Minibinder designs against kyphoscoliosis peptidase

The binder covered a largely helical surface of kyphoscoliosis peptidase from Plakobranchus ocellatus, where hydrophobic side chains were bordered by charged ones. All structures and outcomes here were computed, and none was measured in an experiment.

Target sequence: MQRSQEDLEEQVKVSYGDFCELRSLKHPPQAVKELFLALLLLLGEPVHKATDWRRRLRLLKTSKRDGVLQRMVELNVRHIDLGTALKAKDALKPFTVEIMRNVSAAAASFFLWACAMIEAVELQAADGK

Starting binder: SEEEVKRQIQEQIDIARNAEDKDEALRALNTAFALMIGHGVFDDLPIEEVRKLIKEFLKKPLQ

Backbone model:
Amino acid sequence: MQRSQEDLEEQVKVSYGDFCELRSLKHPPQAVKELFLALLLLLGEPVHKATDWRRRLRLLKTSKRDGVLQRMVELNVRHIDLGTALKAKDALKPFTVEIMRNVSAAAASFFLWACAMIEAVELQAADGK
Amino acid sequence: SEEEVKRQIQEQIDIARNAEDKDEALRALNTAFALMIGHGVFDDLPIEEVRKLIKEFLKKPLQ
């Protein structure tokens, strides 16, 4: 049990390389900063208490149990406030998937995911359901 | 293995297609995204299929 969980965590960390590389940047490009802001907003993190890059990195963890991937699986768009989703949309508005892909495949994949979640929140608010 | 992960991704896509409501479908699609990102499976076909399903469940493209 403990051995197999540690093995999976190490395998995910290796597969996670592009994402971990983004987190290690000393001076991330604005595209990366805004992407991470949008991810934290959608995941319900208190971004107002973490206004700098280093504090925001501590909120976006890479562990299997409470890391970003597990939190994506557990995300319920009904719990995302529309105002929060619009802040995430504003953060991503200057960028395209092509810009994110030039950064990394992982950045592009997270960008597409974030855009899909924002659109889902907007559609649910419009339905009034 | 990569083949096993791709099978798991396809299973989540199939769950989304057969889902009874939007929340269930989106949870399955989020799981597919997490599997692709976590295991570095960025083949065009699975990513494009998930993007297509998300747009179908959203009814309108983002403006």

The 63-residue binder laid its second helix across the target's Leu69, Met72, Val73 and Trp113, while its third helix reached the target's Ala120 and Leu123. Each design was made from, and compared with, the best binder up to that point, called the parent sequence.

1. Mutating arginine 27 to glycine, asparagine 30 to alanine, phenylalanine 33 to glutamate and lysine 59 to glutamine weakened predicted binding. No reliable complex emerged. Binder Asn30 had hydrogen-bonded to target Trp113, and binder Phe33 had rested against the same ring. Losing both interactions probably mattered more than changing positions 27 and 59, which only grazed the target.

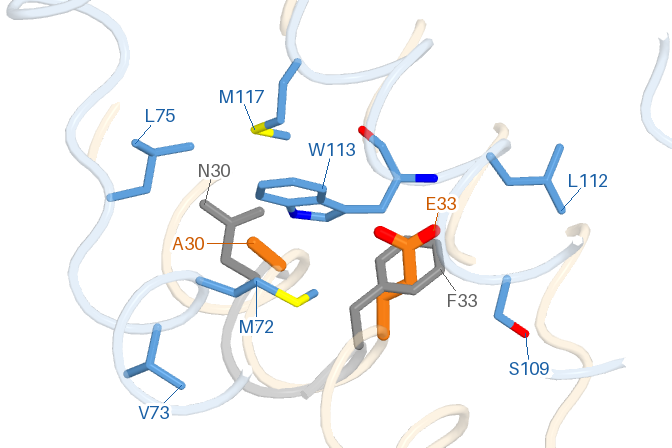
Asparagine 30 to alanine and phenylalanine 33 to glutamate, overlaid on the parent pose near target Met72 and Trp113, with old side chains gray, new ones orange and target residues blue. Throughout, dashed lines are the polar contacts of just the one model drawn; a bond that most other predictions lack is treated as absent in the text.

2. With asparagine 30 to methionine and arginine 51 to valine, computed binding went down. The binder's placement became uncertain. Methionine lacks the amide that had bonded to target Trp113, a likelier cause than the loss of binder Arg51, which only brushed target Leu112.

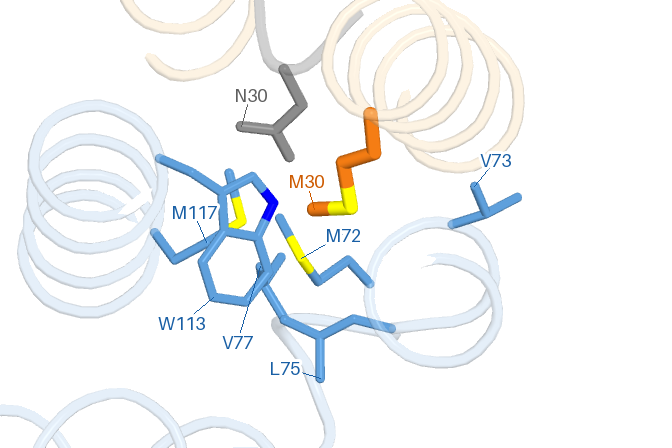
Asparagine 30 to methionine, near target Met72, Val73 and Trp113.

3. Asparagine 30 to threonine, phenylalanine 33 to tyrosine, phenylalanine 42 to proline and lysine 60 to arginine came out behind in the prediction. There was no dependable pose. Threonine is polar but may have been too short to reach target Trp113. The binder's ring contacts with target Trp113 and Ala105 were altered too, so the cause was not isolated.

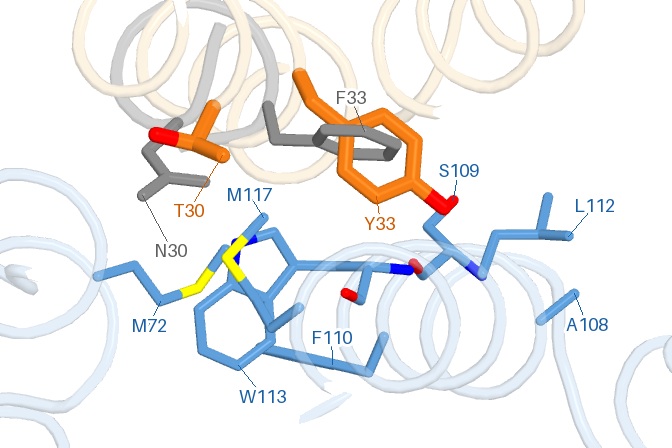
Asparagine 30 to threonine and phenylalanine 33 to tyrosine, overlaid on the parent pose near target Met72 and Trp113.

4. Predicted binding was weaker after alanine 34 to glycine and histidine 39 to glycine. The complex could not be modelled confidently. Binder Ala34 had touched target Leu69, whereas His39 had no lasting partner. Glycine removed that methyl contact and may also have loosened the second helix.

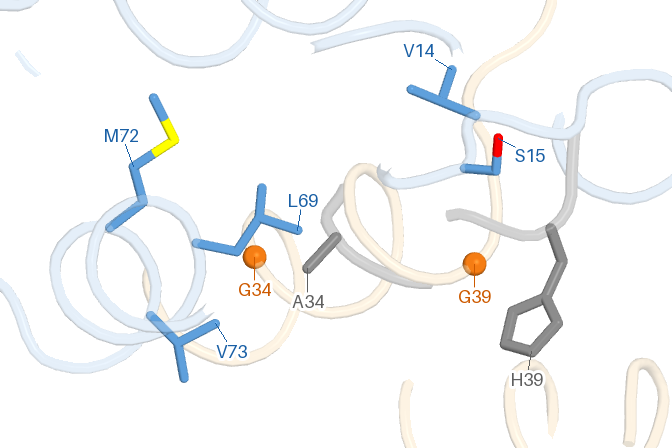
Alanine 34 to glycine and histidine 39 to glycine, near target Ser15, Leu69 and Val73.

5. Glycine 38 to glutamate and lysine 55 to phenylalanine raised computed binding. Where glycine had hardly met the target, binder Glu38 formed a salt bridge with target Lys64 and leaned on Leu69. Binder Phe55 covered target Glu119 and Ala120, which the lysine had not engaged. The pose shifted, and binder Asn30 gained a hydrogen bond to the backbone of target Leu75. Either mutation could have helped, and both entered the parent sequence.

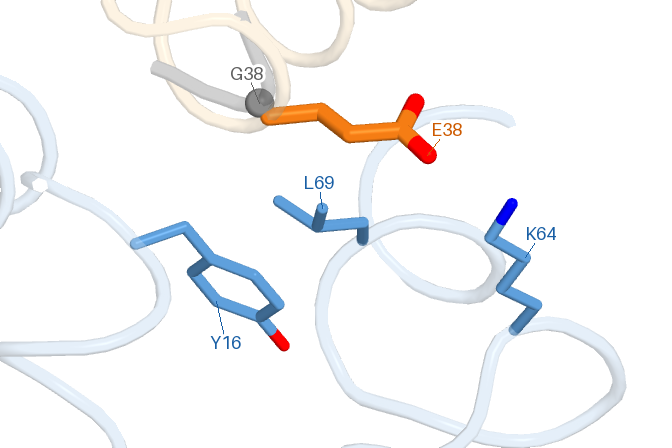
Glycine 38 to glutamate, near target Tyr16, Lys64 and Leu69.

6. Phenylalanine 55 to isoleucine with lysine 59 to alanine left predicted binding about level. Binder Ile55 still covered target Glu119 and Ala120, suggesting that hydrophobic bulk served without a ring. Binder Ala59 lost most of the lysine's contact with target Leu123. The parent sequence was retained.

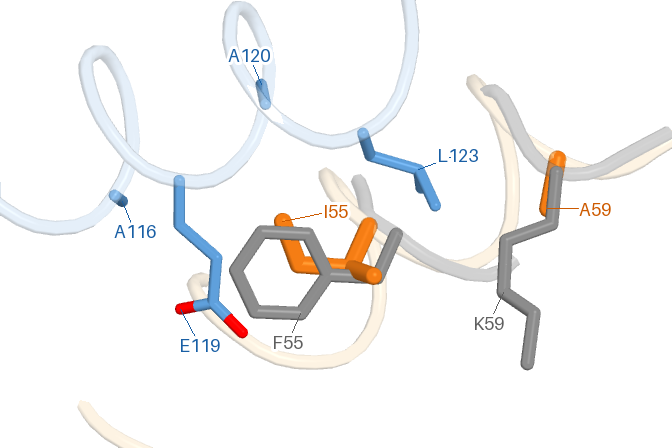
Phenylalanine 55 to isoleucine and lysine 59 to alanine, near target Glu119, Ala120 and Leu123.

7. Asparagine 30 to tryptophan and leucine 58 to valine came out far behind in the prediction. No trustworthy pose remained. Binder Asn30 had bonded to target Trp113 and the backbone of Met72 and Leu75, a network that a bulky indole probably could not reproduce. Valine also shortened a side chain that had reached target Val77, Ala120 and Gln124.

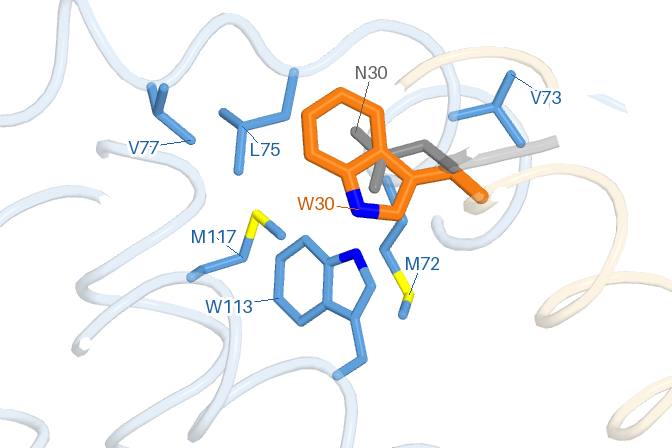
Asparagine 30 to tryptophan, near target Met72, Leu75 and Trp113.

8. Computed binding fell sharply with phenylalanine 33 to leucine and glutamate 38 to serine. The binder had no well-defined position. The mutations removed an aromatic partner for target Trp113 and the charge that paired with target Lys64, and either loss could have contributed.

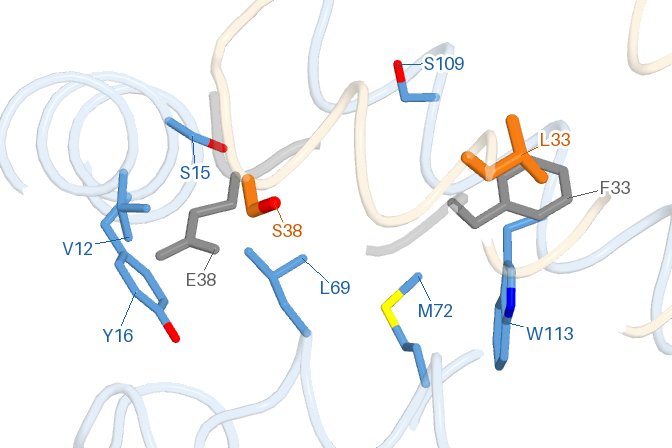
Phenylalanine 33 to leucine and glutamate 38 to serine, near target Tyr16, Leu69 and Trp113.

9. Isoleucine 37 to glutamine and arginine 51 to alanine gave weaker predicted binding. In a shifted pose, binder Gln37 hydrogen-bonded to target Ser109 and the Ala106 backbone but lost the isoleucine's contact with Met72. Binder Ala51 gave up a salt bridge to target Glu119. The new bonds apparently did not repay those losses and the cost of placing an amide beside target Leu69 and Phe110.

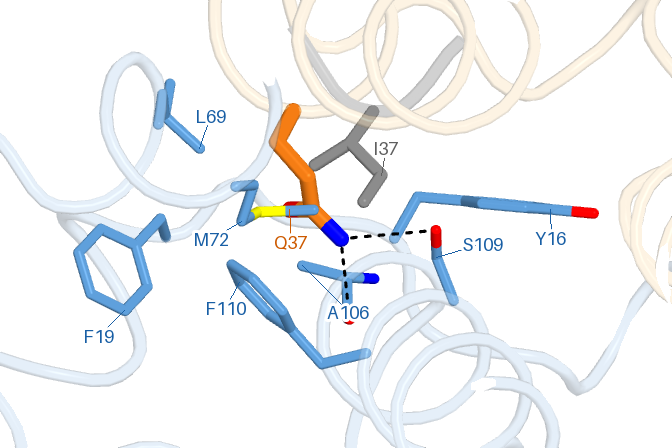
Isoleucine 37 to glutamine, near target Leu69, Ala106, Ser109 and Phe110.

10. The design with alanine 34 to valine and leucine 58 to alanine came out ahead in the prediction. Binder Val34 extended the alanine's contact with target Leu69 to Met72 and Val73, plausibly filling that hydrophobic patch better, although binder Ile37 drew away from it. Binder Ala58 kept target Ala120 but released Val77 and Gln124. Both mutations were carried forward.

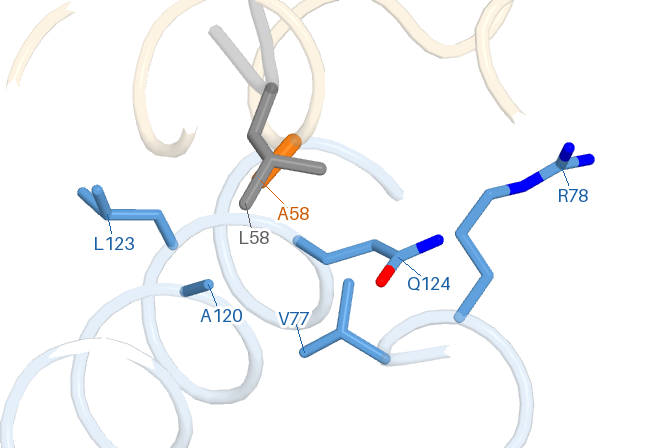
Leucine 58 to alanine, near target Val77, Ala120 and Gln124.

11. After phenylalanine 33 to valine and aspartate 43 to asparagine, computed binding went down. Binder Phe33 had spanned target Leu112 and Trp113, but valine reached only Trp113. Position 43 made no stable contact in either form, so the missing ring was the likelier cause.

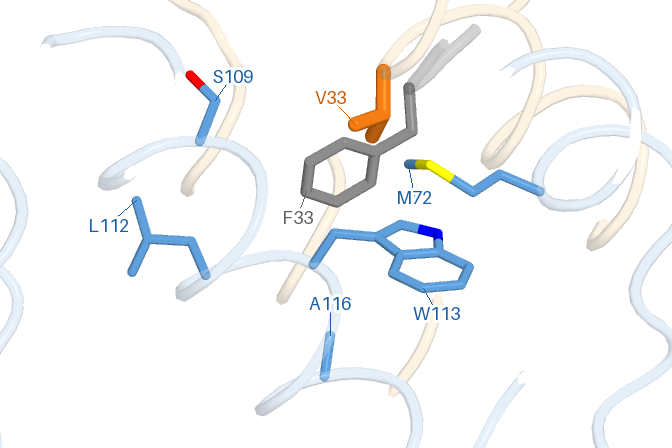
Phenylalanine 33 to valine, near target Leu112 and Trp113.

12. Arginine 51 to isoleucine and alanine 58 to leucine made little difference to predicted binding. The pose moved, and binder Ile51 traded the salt bridge with target Glu119 for contact with Leu112 and Trp113. Binder Leu58 lay against target Glu119 as well as Ala120. Gains and losses seemed to cancel, and the parent sequence stayed.

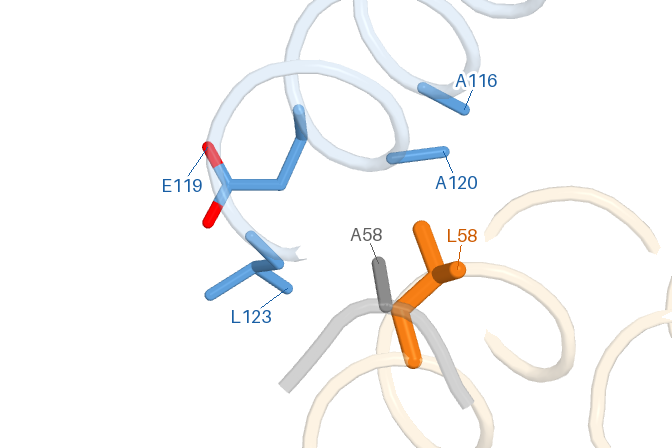
Alanine 58 to leucine, with the parent overlaid on the new pose, near target Glu119, Ala120 and Leu123.

13. With isoleucine 37 to leucine and aspartate 43 to glutamate, predicted binding was much weaker. No convincing complex was obtained. Binder Ile37 had sat against target Ser109 and Phe110, while Asp43 had no regular partner. Leucine is similarly hydrophobic but branches differently, so side-chain shape may have mattered here.

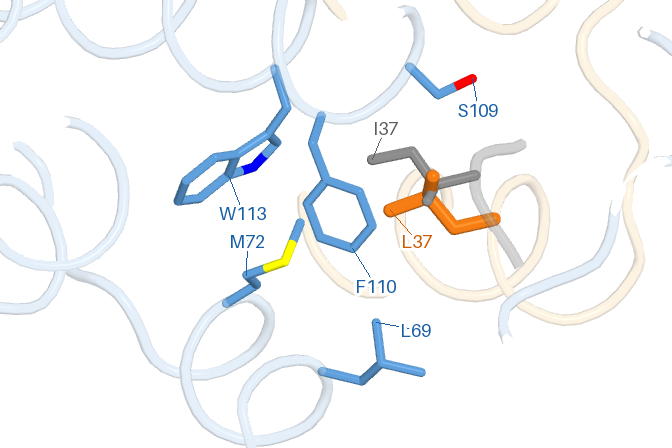
Isoleucine 37 to leucine, near target Met72, Ser109 and Phe110.

14. Asparagine 30 to aspartate and lysine 59 to methionine sent computed binding far down. The pose became unreliable. Aspartate matches asparagine in size but cannot donate hydrogen bonds to the backbone carbonyls of target Met72 and Leu75, and it would probably bury a charge. Binder Lys59 had only skimmed target Asp127.

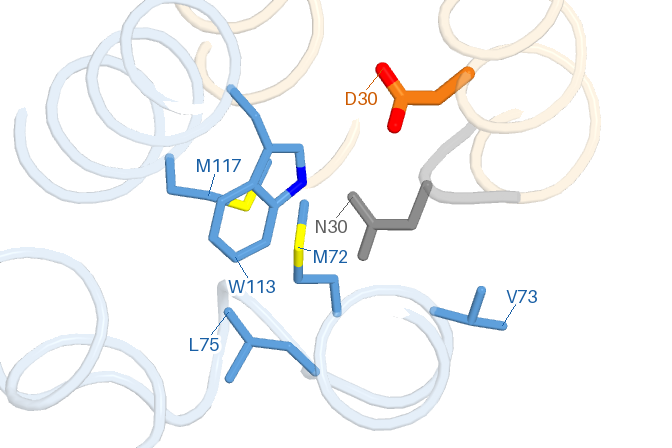
Asparagine 30 to aspartate, overlaid on the parent pose near target Met72, Leu75 and Trp113.

15. Predicted binding was stronger with lysine 22 to alanine and phenylalanine 42 to valine. Binder Lys22 had stood close to target Arg78, so alanine probably relieved a repulsion. The binder's tail also engaged that arginine, through backbone hydrogen bonds from Lys60 and Pro61 and contact from Leu62. Binder Val42 met target Ser109 more lightly than phenylalanine had. This became the parent sequence.

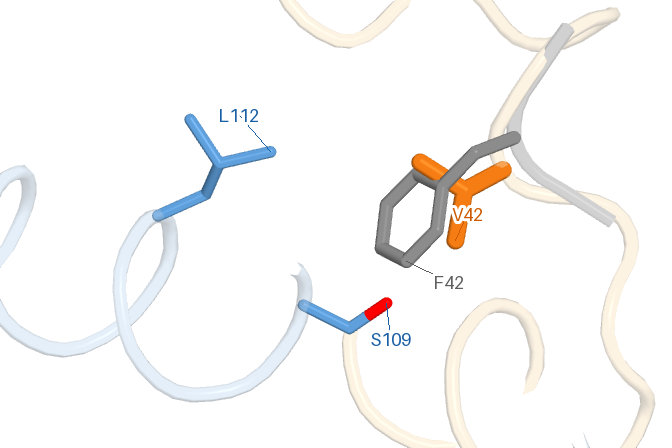
Phenylalanine 42 to valine, near target Ser109 and Leu112.

16. Lysine 59 to arginine and lysine 60 to glutamate left computed binding essentially unchanged. Binder Arg59 turned a simple contact with target Asp127 into a salt bridge, perhaps too exposed to add much. Position 60 still bonded to target Arg78 through its backbone. The pair was not adopted here.

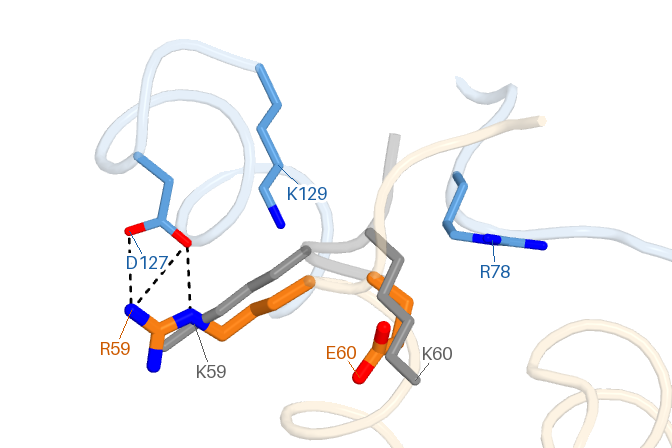
Lysine 59 to arginine and lysine 60 to glutamate, near target Arg78, Asp127 and Lys129.

17. Histidine 39 to glycine, glutamate 56 to lysine, lysine 59 to arginine and lysine 60 to glutamate together came out ahead in the prediction. Binder Arg59 paired with target Asp127 and also lay on Leu123, Glu60 kept its backbone bond, and Ile37 gained target Tyr16 and Leu69. Only positions 39 and 56 distinguished this design from the previous one, yet neither steadily touched the target, so their contacts did not explain the gain. All four mutations were kept.

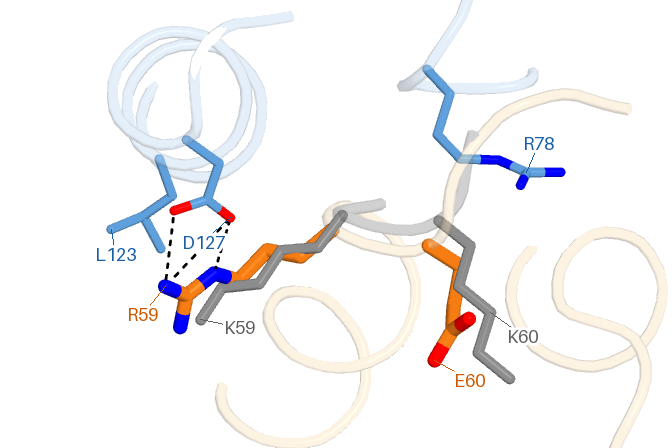
Lysine 59 to arginine and lysine 60 to glutamate, near target Arg78, Leu123 and Asp127.

18. Alanine 58 to tyrosine with arginine 59 to lysine greatly weakened predicted binding. Binder Tyr58 touched target Gln124 but lost the alanine's backbone bond to it and its contact with Ala120. Binder Lys59 made no salt bridge to target Asp127. Since earlier parents had carried lysine there, crowding by the tyrosine was a plausible cause.

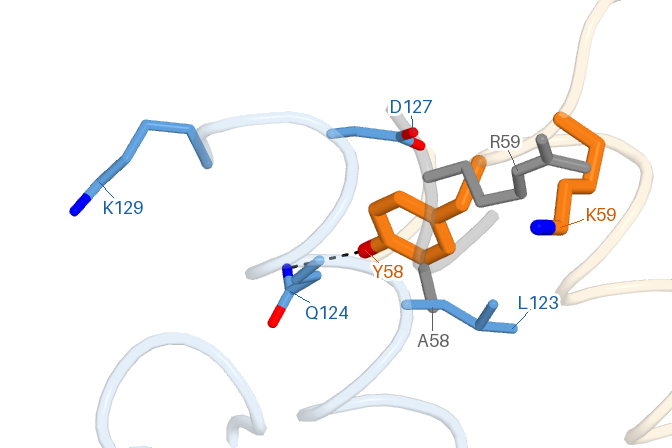
Alanine 58 to tyrosine and arginine 59 to lysine, with the parent overlaid on the new pose, near target Leu123, Gln124 and Asp127.

Design 17 was the best overall, with a confidently modelled interface and much stronger predicted binding than the starting binder.

Final binder: SEEEVKRQIQEQIDIARNAEDADEALRALNTAFVLMIEGGVVDDLPIEEVRKLIFKFAREPLQ

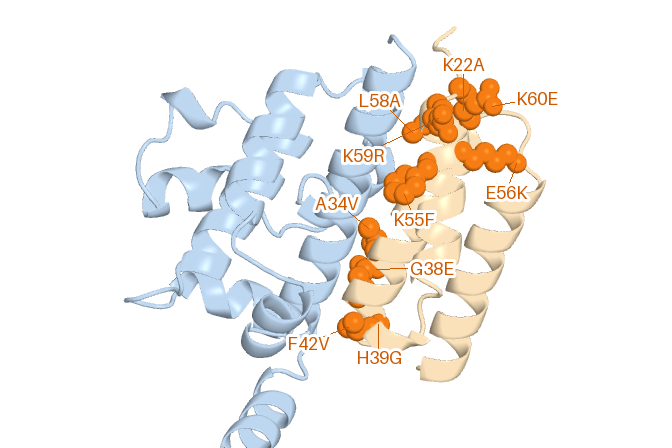
The final complex, with the target pale blue, the binder pale orange and side chains that differ from the start as orange spheres.

Although mutations were never tested singly, the predictions favored a hydrophobic second helix built around one polar anchor, binder Asn30, whose amide bonded to target Trp113 and the Met72 and Leu75 backbone. Around it they favored phenylalanine at binder position 33 against target Leu112 and Trp113, valine at 34 against Leu69, Met72 and Val73, and isoleucine at 37 against Ser109 and Phe110. Glutamate at 38 lay on target Leu69, though its bridge to Lys64 did not persist.

On the binder's third helix, they favored phenylalanine or isoleucine at 55 over target Glu119 and Ala120, and accepted alanine or leucine at 58. At the edges, the best design paired binder Asp23, Arg51 and Arg59 with target Arg78, Glu119 and Asp127, while the binder's tail held Arg78 through backbone bonds. The predictions argued against replacing binder Asn30, Phe33 or Ile37, even conservatively, and more tentatively against glycine at 34, a large aromatic at 58 and a positive charge at 22 beside target Arg78.